Walking through a nanobody against the archaeal SRP19 protein, substitution by substitution

The target here is the 19 kDa protein of the signal recognition particle from Thermoprotei, possibly just one domain of it. The particle it belongs to helps deliver newly made proteins to membranes. The binder is a nanobody, numbered straight along its chain rather than by an antibody scheme. Everything below, structures and binding outcomes alike, was computed; nothing was measured.

Target sequence: MNFFPKRILWLSYFDPNIPRRLGRRIPKKSLIRRPRPEEILEACKSLGIKCEINKEKRYPRLWYQESFMITAYYDGKKTELIKSLLKILQNIIRK

Starting nanobody: EVQLVESGGGLVQPGGSLRLSCAASGFPIELAQMSWVRQAPGKGLEWVSYISLFGSTINYADSVKGRFTISRDNSKNTLYLQMNSLRAEDTASYYCARVEYSPTDFSVWGQGTLVTVSS

Computed backbone of the complex, before any changes:
């Protein structure tokens, strides 16, 4: 029996209002706004993934903004995790 | 509502093959971590196989490696377990389960499908 490995994500990955060079990893128009931390946790729960938010850690290039660290316990590719979370977030954050 | 329904079990001779199906409803199967588990008569639950979101990671119990293959068809929202080279010790009720939070935590189970391997 194994625990799932940790995957480190940043809230900025999901921020449609920043350029990719500052950390965005979703298509620009895929969300109407940056998710709130609780919306990330809701999306994790919907996928059955344990997630933790660390508000004391900041994304280096966005230190002046609230770009929190997300620890997800998941045994798979980070890109697939981001894609899955985005699909759920699109339902939570509707226009 | 979230539901899982297993099918494809039956009586098979040693060395034979079966393909189990697990039809999911209420969620897209590609957005779930899924496992097969089994319970032999009078025994505890035994984890068999795991598949991650979109299938990038697949794991098997040592007892079934090389004989069983987990897969899914997202267009049919269905998980599969192809079982080859079956042995008497594979006799069990097989359940598909949605994995939550850790590899051994399951939130949703099917009713199971019985596989009997005997001559």
């Amino acid at each position: 029996m194994n625990f799932f490995p940790k995957r480190i994500l940043w809230l900025s990955y999901f921020d449609p209002n920043i350029p990719r060079r500052l950390g965005r990893r979703i298509p620009k128009k895929s969300l109407i706004r940056r998710p709130r931390p609780e919306e990330i946790l809701e999306a994790c729960k919907s996928l059955g993934i344990k997630c933790e938010i660390n508000k004391e850690k900041r994304y280096p290039r966005l230190w002046y903004q609230e770009s929190f660290m997300i620890t997800a316990y998941y045994d798979g590719k980070k890109t697939e995790l981001i894609k899955s979370l985005l699909k759920i977030l699109q339902n939570i954050i509707r226009k | 509502e979230v539901q899982l329904v297993e099918s494809g079990g039956g009586l098979v001779q040693p060395g034979g093959s079966l393909r189990l199906s697990c039809a999911a409803s209420g969620f897209p199967i590609e957005l779930a971590q899924m496992s097969w588990v089994r319970q032999a008569p009078g025994k505890g639950l035994e984890w068999v196989s795991y598949i991650s979101l979109f299938g990038s990671t697949i794991n098997y119990a040592d007892s079934v490696k090389g004989r069983f293959t987990i897969s899914r068809d997202n267009s049919k929202n269905t998980l599969y377990l192809q079982m080859n080279s079956l042995r008497a010790e594979d006799t069990a009720s097989y359940y598909c389960a949605r994995v939550e939070y850790s590899p051994t935590d399951f939130s949703v189970w099917g009713q199971g499908t019985l596989v009997t391997v005997s001559s």

The site combines helix residues (Lys45 to Leu47, then Glu80, Ser84, Lys87 and Ile88) with loops (Met1 to Phe4, Gly48 to Lys50, and Tyr74 to Lys77). It therefore offers greasy and aromatic patches alongside both charges. In the starting model, the binder's Glu30 paired with target Lys87, its Tyr101 backbone bonded to the backbone of Gly48, and its Pro103 sat against Asn2, Phe3 and Phe4. Each mutant below was built on the running best and compared with it.

In our computational screen, E30W together with T57S was predicted to strengthen binding by a large margin, so both were carried forward. Position 30, in CDR1, gave up its salt bridge to Lys87. Trp30 instead lay against Ser84 and Lys87, with a backbone hydrogen bond to Ser84. In CDR2, Thr57 had bonded through its side chain to the backbone of Asp75; Ser57 bonded to Asp75 and still touched it. My inference is that tryptophan's broad surface suited this patch better than a lone charge, though the two substitutions weren't separated.

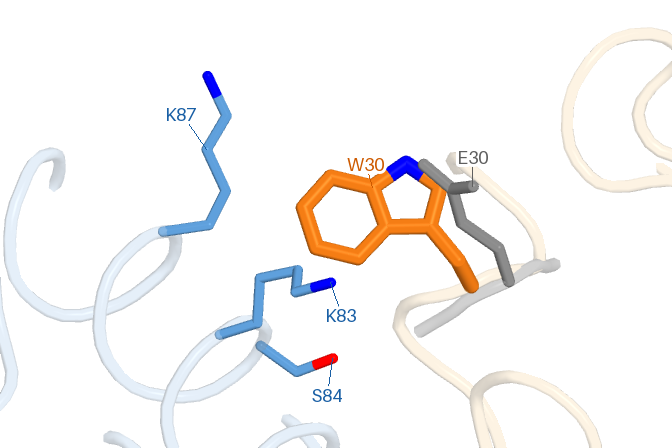
Close-up of E30W, old side chain gray and new one orange, with target residues Lys83, Ser84 and Lys87 in blue. These views use one predicted model apiece and draw its polar contacts as dashes; only those that persist from model to model count as bonds in the text.

The predicted affinity conferred by F54N plus S57T trailed that of the running best by a wide margin, and neither was kept. Phe54, in CDR2, had touched Glu80 and Lys83 and made a backbone hydrogen bond to Glu80. Asn54 kept the bond and the Glu80 contact but lost Lys83. Thr57 went back to bonding the backbone of Asp75. Trp30 also lost its contacts with Ser84 and Lys87, which may be the larger cost, but the model can't say which substitution was responsible.

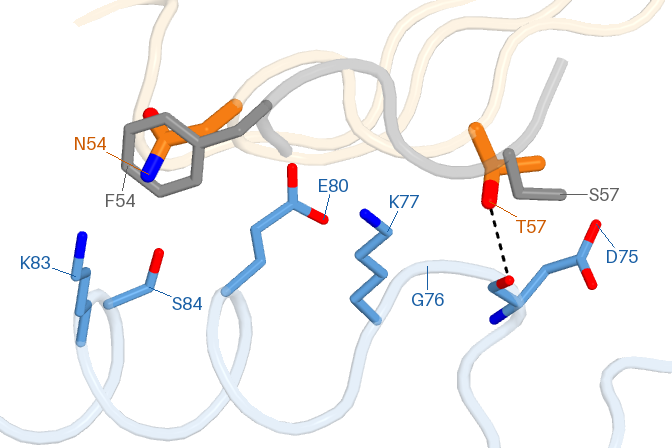
Close-up of F54N and S57T beside target residues Asp75, Gly76, Lys77, Glu80, Lys83 and Ser84.

The complex formed by the target and the binder bearing L31F, S52T and Y101N was likely looser than with the running best, so all three were dropped. Leu31 had reached Leu47, Ser84, Lys87 and Ile88; Phe31 touched only Ile88. Thr52 kept Tyr74 and its bond to Glu80, and added Asp75 and Gly76. In CDR3, Asn101 held the backbone pairing with Gly48 but packed only on Lys50, where Tyr101 had also covered Gly48 and Ile49. Asparagine's smaller, non-aromatic side chain probably covers this loop less well, though the loss was shared by three changes.

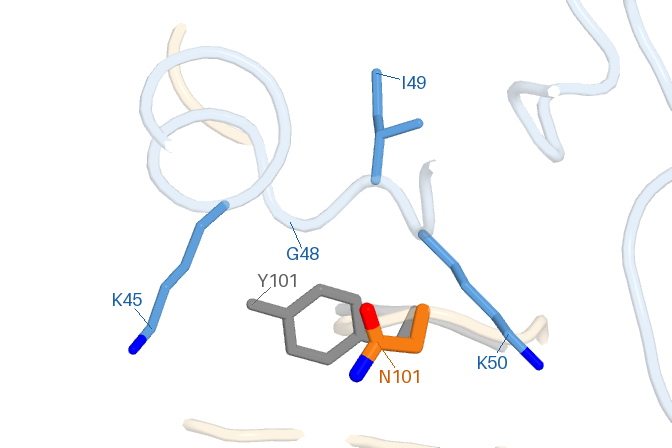
Close-up of Y101N with target residues Lys45, Gly48, Ile49 and Lys50.

The Y50L/P103V mutant: a drop, predicted to bind the target far worse. Tyr50, in CDR2, had packed on Phe4 and Asp75 while its side chain bonded to the backbone of Asp75. Pro103, in CDR3, had covered Met1 through Phe4. Neither new residue could be placed reliably, so their contacts can't be described. What is certain is that leucine can't make tyrosine's hydrogen bond. The running best stood.

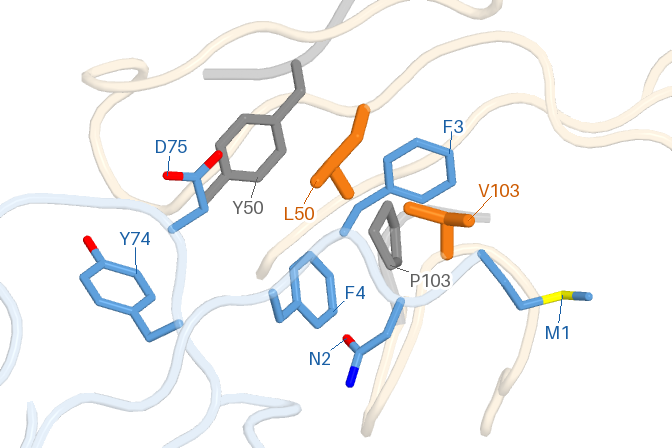
Close-up of P103V and Y50L with target residues Met1, Asn2, Phe3, Phe4, Tyr74 and Asp75.

Next entry, E100Q with S102T, binder against the target: a predicted improvement on the running best, and both were carried forward. Both sit in CDR3. Glu100 had packed on Gly48, while Gln100 made only slight contact with Lys45 and Gly48. Ser102 had grazed Phe4, and Thr102 grazed Asn2 as well. Nearby, the side chain of Arg98 gained a hydrogen bond to the backbone of Ser46. That bond may have helped, but the direct contacts don't really explain the gain.

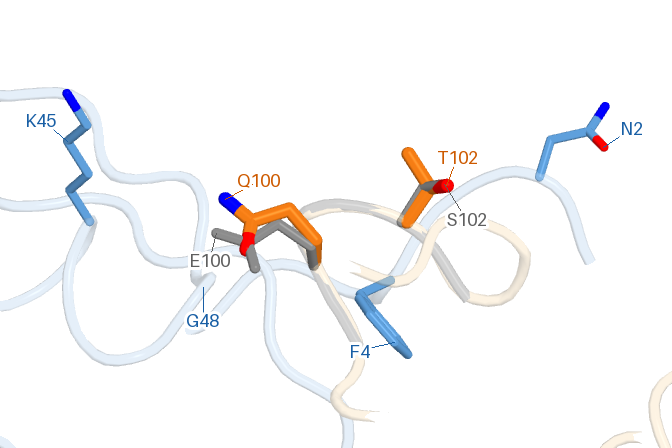
Close-up of E100Q and S102T with target residues Asn2, Phe4, Lys45 and Gly48.

In our computational screen, I29L, F54A and P103R together were predicted to strengthen binding, and all three were carried forward. Residue 29 had no steady target contact before or after. Ala54 kept the backbone bond to Glu80 and the contact there, giving up Lys83. Arg103 swapped proline's contacts with Met1 and Phe3 for a salt bridge to Asp75 and a backbone pairing with Asn2, while still touching Asn2 and Phe4. Gln33 gained side-chain bonds to the backbones of Leu47 and Gly48. A positive charge facing Asp75 is a plausible contributor, but the three weren't tested apart.

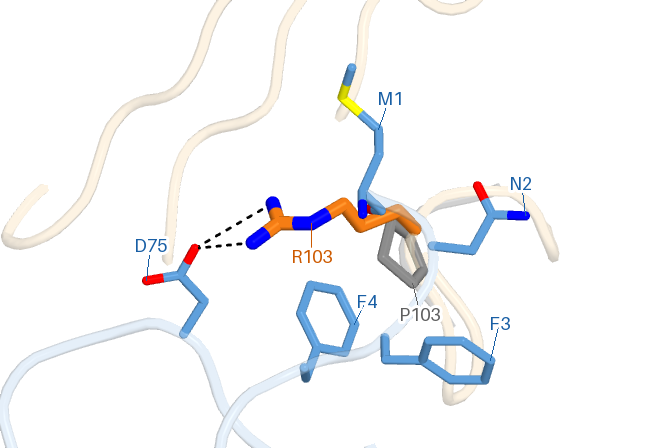
Close-up of P103R with target residues Met1, Asn2, Phe3, Phe4 and Asp75.

The predicted affinity conferred by R98Q and R103L trailed that of the running best by a large margin, so neither was kept. Gln98 made no steady contact, losing the bond to the Ser46 backbone. Leu103 merely grazed Phe4, without the Asp75 salt bridge or the Asn2 pairing. Leucine has no charge to offer Asp75, which likely accounts for part of the loss.

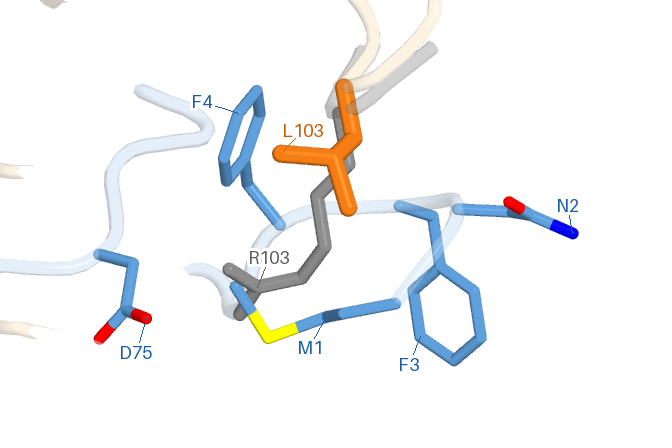
Close-up of R103L with target residues Met1, Asn2, Phe3, Phe4 and Asp75.

The complex carrying Y50M and T102S was likely far looser than with the running best, and both were discarded. Met50 still packed on Phe4 but lost Asp75, both the contact and the hydrogen bond. Ser102 grazed Asn2 and Phe4 just as Thr102 had. Gln33 also lost its two bonds to the target backbone. Methionine is greasy enough for Phe4 but can't supply tyrosine's polar contact, a likely part of the problem.

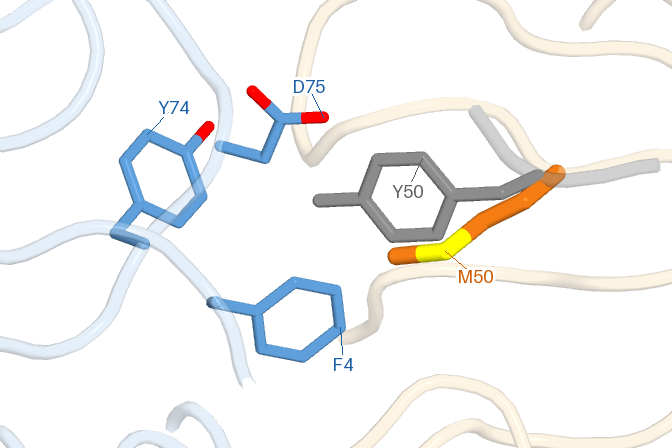
Close-up of Y50M with target residues Phe4, Tyr74 and Asp75.

The W30D/L53I mutant: a drop, predicted to bind the target worse. Trp30 had been lying on Lys87 and Ile88; Asp30 made no steady contact at all. Ile53 kept Leu53's contacts with Leu47 and Tyr74 and its backbone bond to Tyr74, and added Ser84. Arg98 lost its bond to Ser46. Losing the large aromatic surface at 30 seems the likelier cost, since position 53 changed little. The running best stayed put.

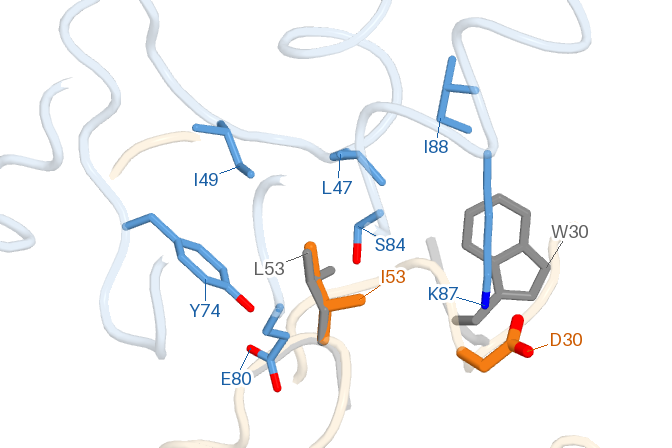
Close-up of L53I and W30D with target residues Leu47, Ile49, Tyr74, Glu80, Ser84, Lys87 and Ile88.

Next entry, A54G with R103M, binder against the target: a predicted regression from the running best, so neither was kept. Gly54 retained the backbone bond to Glu80 but not the packing. Met103 touched only Asn2, without the salt bridge or backbone pairing, and Gln33 lost both of its bonds. An uncharged side chain at 103 again left Asp75 unpaired, which probably hurt.

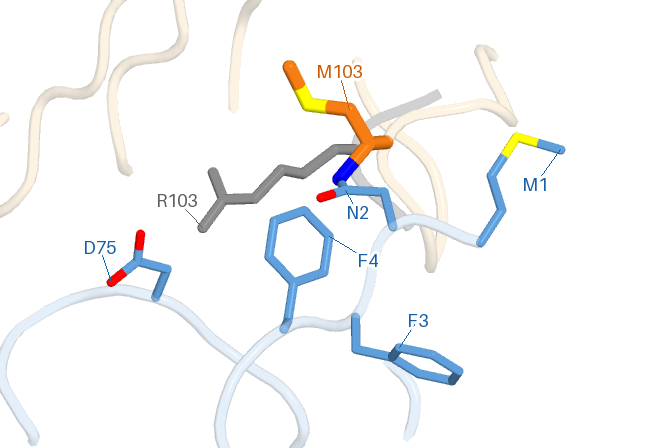
Close-up of R103M with target residues Met1, Asn2, Phe3, Phe4 and Asp75.

In our computational screen, W30D, A54G and T102S together were predicted to weaken binding, and all were dropped. This time Asp30 did form a salt bridge with Lys87, and Leu31 picked up Leu47, Ser84 and Lys87 while losing Ile88. Gly54 again kept only its backbone bond, and Ser102 packed on Asn2. Arg98 lost Ser46. The charge pair apparently didn't make up for the lost tryptophan surface and the other changes, though their shares are unknown.

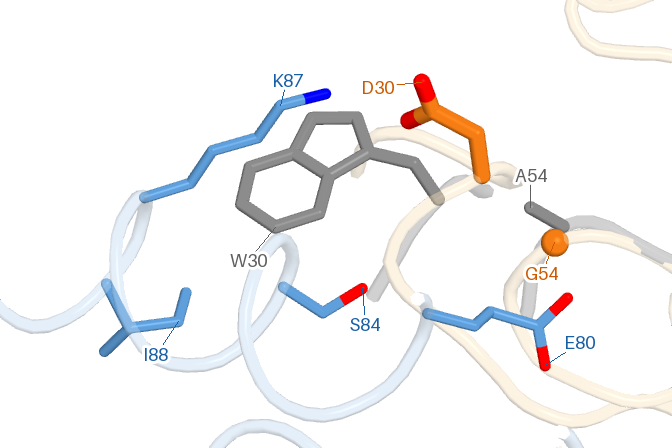
Close-up of W30D and A54G with target residues Glu80, Ser84, Lys87 and Ile88.

The predicted affinity conferred by A54F and R103P trailed that of the running best, so Ala54 and Arg103 stayed. Both substitutions restored starting residues. Phe54 kept the Glu80 bond and contact. Pro103 covered Met1 through Phe4 again but lost the Asp75 salt bridge and the Asn2 pairing, and Gln33 lost its bonds. Proline's wider contact with the greasy patch seemingly didn't offset the missing charge.

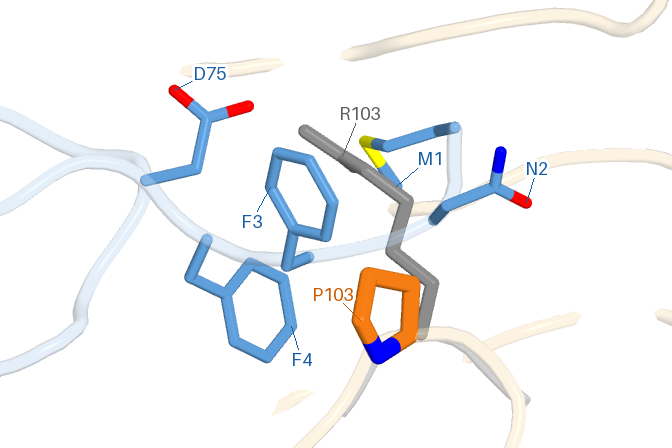
Close-up of R103P with target residues Met1, Asn2, Phe3, Phe4 and Asp75.

The complex formed with the binder bearing W30D and S52Y was likely far looser than with the running best, and neither was retained. Asp30 paired with Lys87. Tyr52 packed on Phe4, Tyr74 and Asp75 and bonded to Asp75, but gave up Ser52's bond to Glu80. Gln33 and Tyr50 lost their bonds to the target backbone. Tyrosine's bulk in place of a small serine may have disturbed those neighbors.

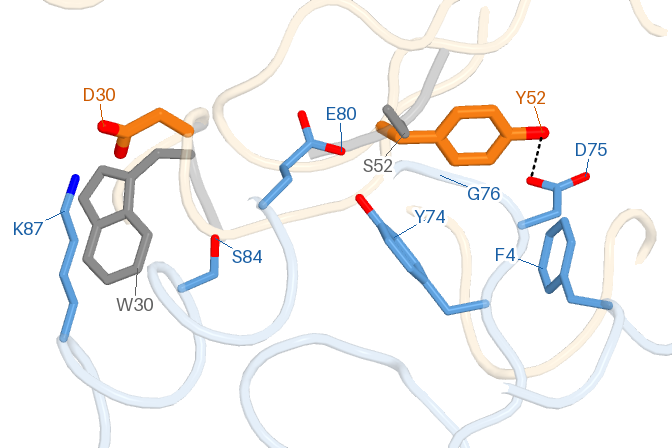
Close-up of S52Y and W30D with target residues Phe4, Tyr74, Asp75, Gly76, Glu80, Ser84 and Lys87.

The Y50R/R103D mutant: a drop, predicted to bind the target worse. Arg50 kept Phe4 and made its own salt bridge to Asp75. Asp103 held the backbone pairing with Asn2 but packed only on Phe4. Gln33 lost both bonds. Moving the positive charge to 50 cost the tyrosine, and it put a negative charge at 103, on the side of the binder that had paired with Asp75; like charges there would be unfavorable. The running best was unchanged.

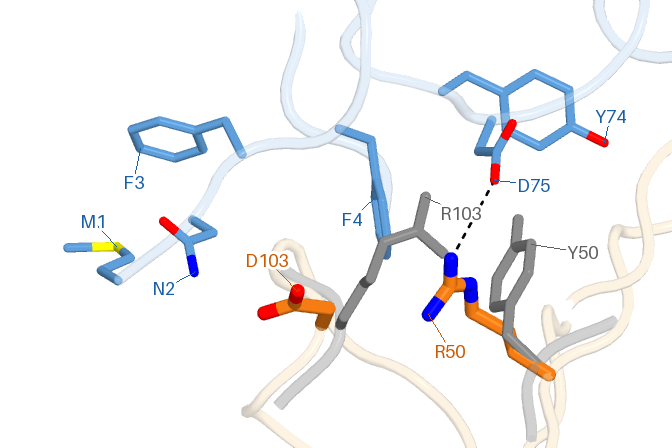
Close-up of R103D and Y50R with target residues Met1, Asn2, Phe3, Phe4, Tyr74 and Asp75.

Next entry, Q33W with S52R, binder against the target: a large predicted regression from the running best, and neither was kept. Gln33 had bonded to the backbones of Leu47 and Gly48 and packed on Tyr74, while Ser52 touched Tyr74 and bonded to Glu80. Neither replacement settled into a dependable position. Both are much bulkier than what they replaced, so crowding is a reasonable guess, no more.

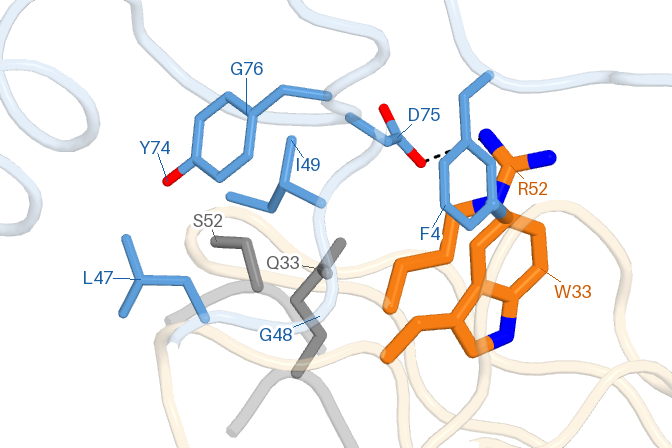
Close-up of Q33W and S52R with target residues Phe4, Leu47, Gly48, Ile49, Tyr74, Asp75 and Gly76.

In our computational screen, G55E plus S56D was predicted to weaken binding severely, and both were rejected. Gly55 had made a backbone bond to Glu80; Glu55 made no steady contact. Ser56 had bonded to both Glu80 and the Lys77 backbone; Asp56 kept the Lys77 bond and lost Glu80. Two new negative charges near Glu80 would be expected to repel it.

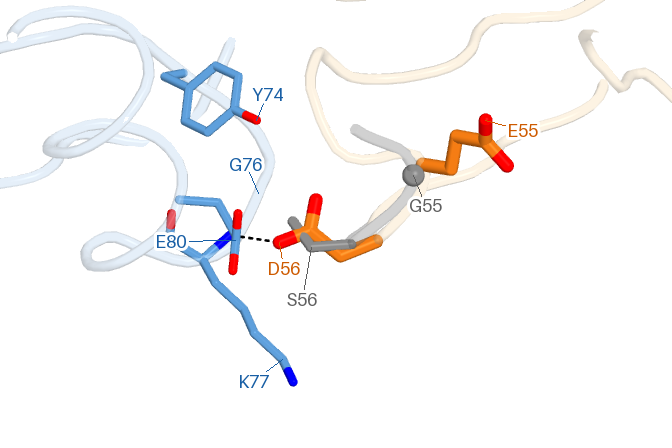
Close-up of S56D and G55E with target residues Tyr74, Gly76, Lys77 and Glu80.

The predicted affinity conferred by A54Y and R103Y trailed that of the running best, so neither was carried forward. Tyr54 kept Glu80, added Lys83 and bonded to Lys87. Tyr103 packed on Asn2, Phe3, Phe4 and Asp75 and bonded to Asp75, but lost the salt bridge and the Asn2 backbone pairing. Contacts alone don't explain this one, since several were gained; the missing charge at 103 may matter.

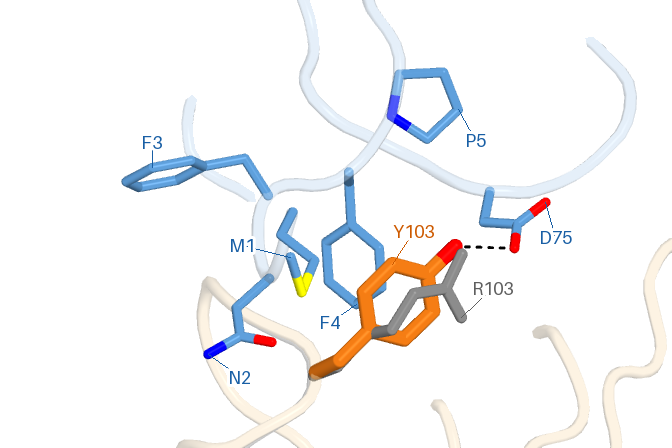
Close-up of R103Y with target residues Met1, Asn2, Phe3, Phe4, Pro5 and Asp75.

The overall best was therefore the mutant that brought in I29L, F54A and P103R on top of E30W, T57S, E100Q and S102T. It was predicted to bind far better than the starting nanobody, with a confidently modelled interface.

Final nanobody: EVQLVESGGGLVQPGGSLRLSCAASGFPLWLAQMSWVRQAPGKGLEWVSYISLAGSSINYADSVKGRFTISRDNSKNTLYLQMNSLRAEDTASYYCARVQYTRTDFSVWGQGTLVTVSS

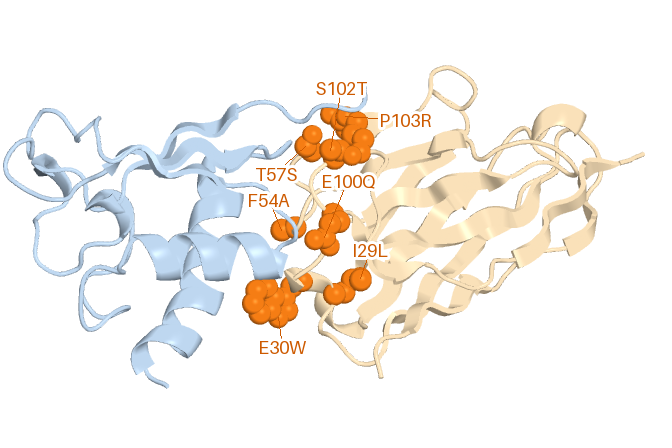
The whole final complex, target pale blue and binder pale orange, with side chains that differ from the start shown as orange spheres.

So what does this target want from a binder? The predictions favor a large aromatic at 30, against Lys87 and Ile88; aspartate there lost each time, even when it paired with Lys87. They favor tyrosine at 50, which serves Phe4 and Asp75 together; leucine, methionine and arginine all appeared in losing mutants. At 103 they favor arginine, facing Asp75 and Asn2, over leucine, methionine, proline, aspartate and tyrosine. Most of these substitutions came with partners, so the individual contributions remain uncertain.

Around that core, the predictions favor keeping Gln33 for the Leu47 and Gly48 backbones, Tyr101 for the Gly48 to Lys50 loop, and Arg98 for Ser46. Near Glu80, small residues look best: Ser52, Ala54, Gly55 and Ser56. Alanine at 54 is the least settled of these, because its rivals were never tried alone. Serine versus threonine at 57 is also open. What to avoid, on these predictions, is added negative charge beside Glu80 or Asp75, bulk at 33 or 52, and trading away Arg103's charge for more greasy contact.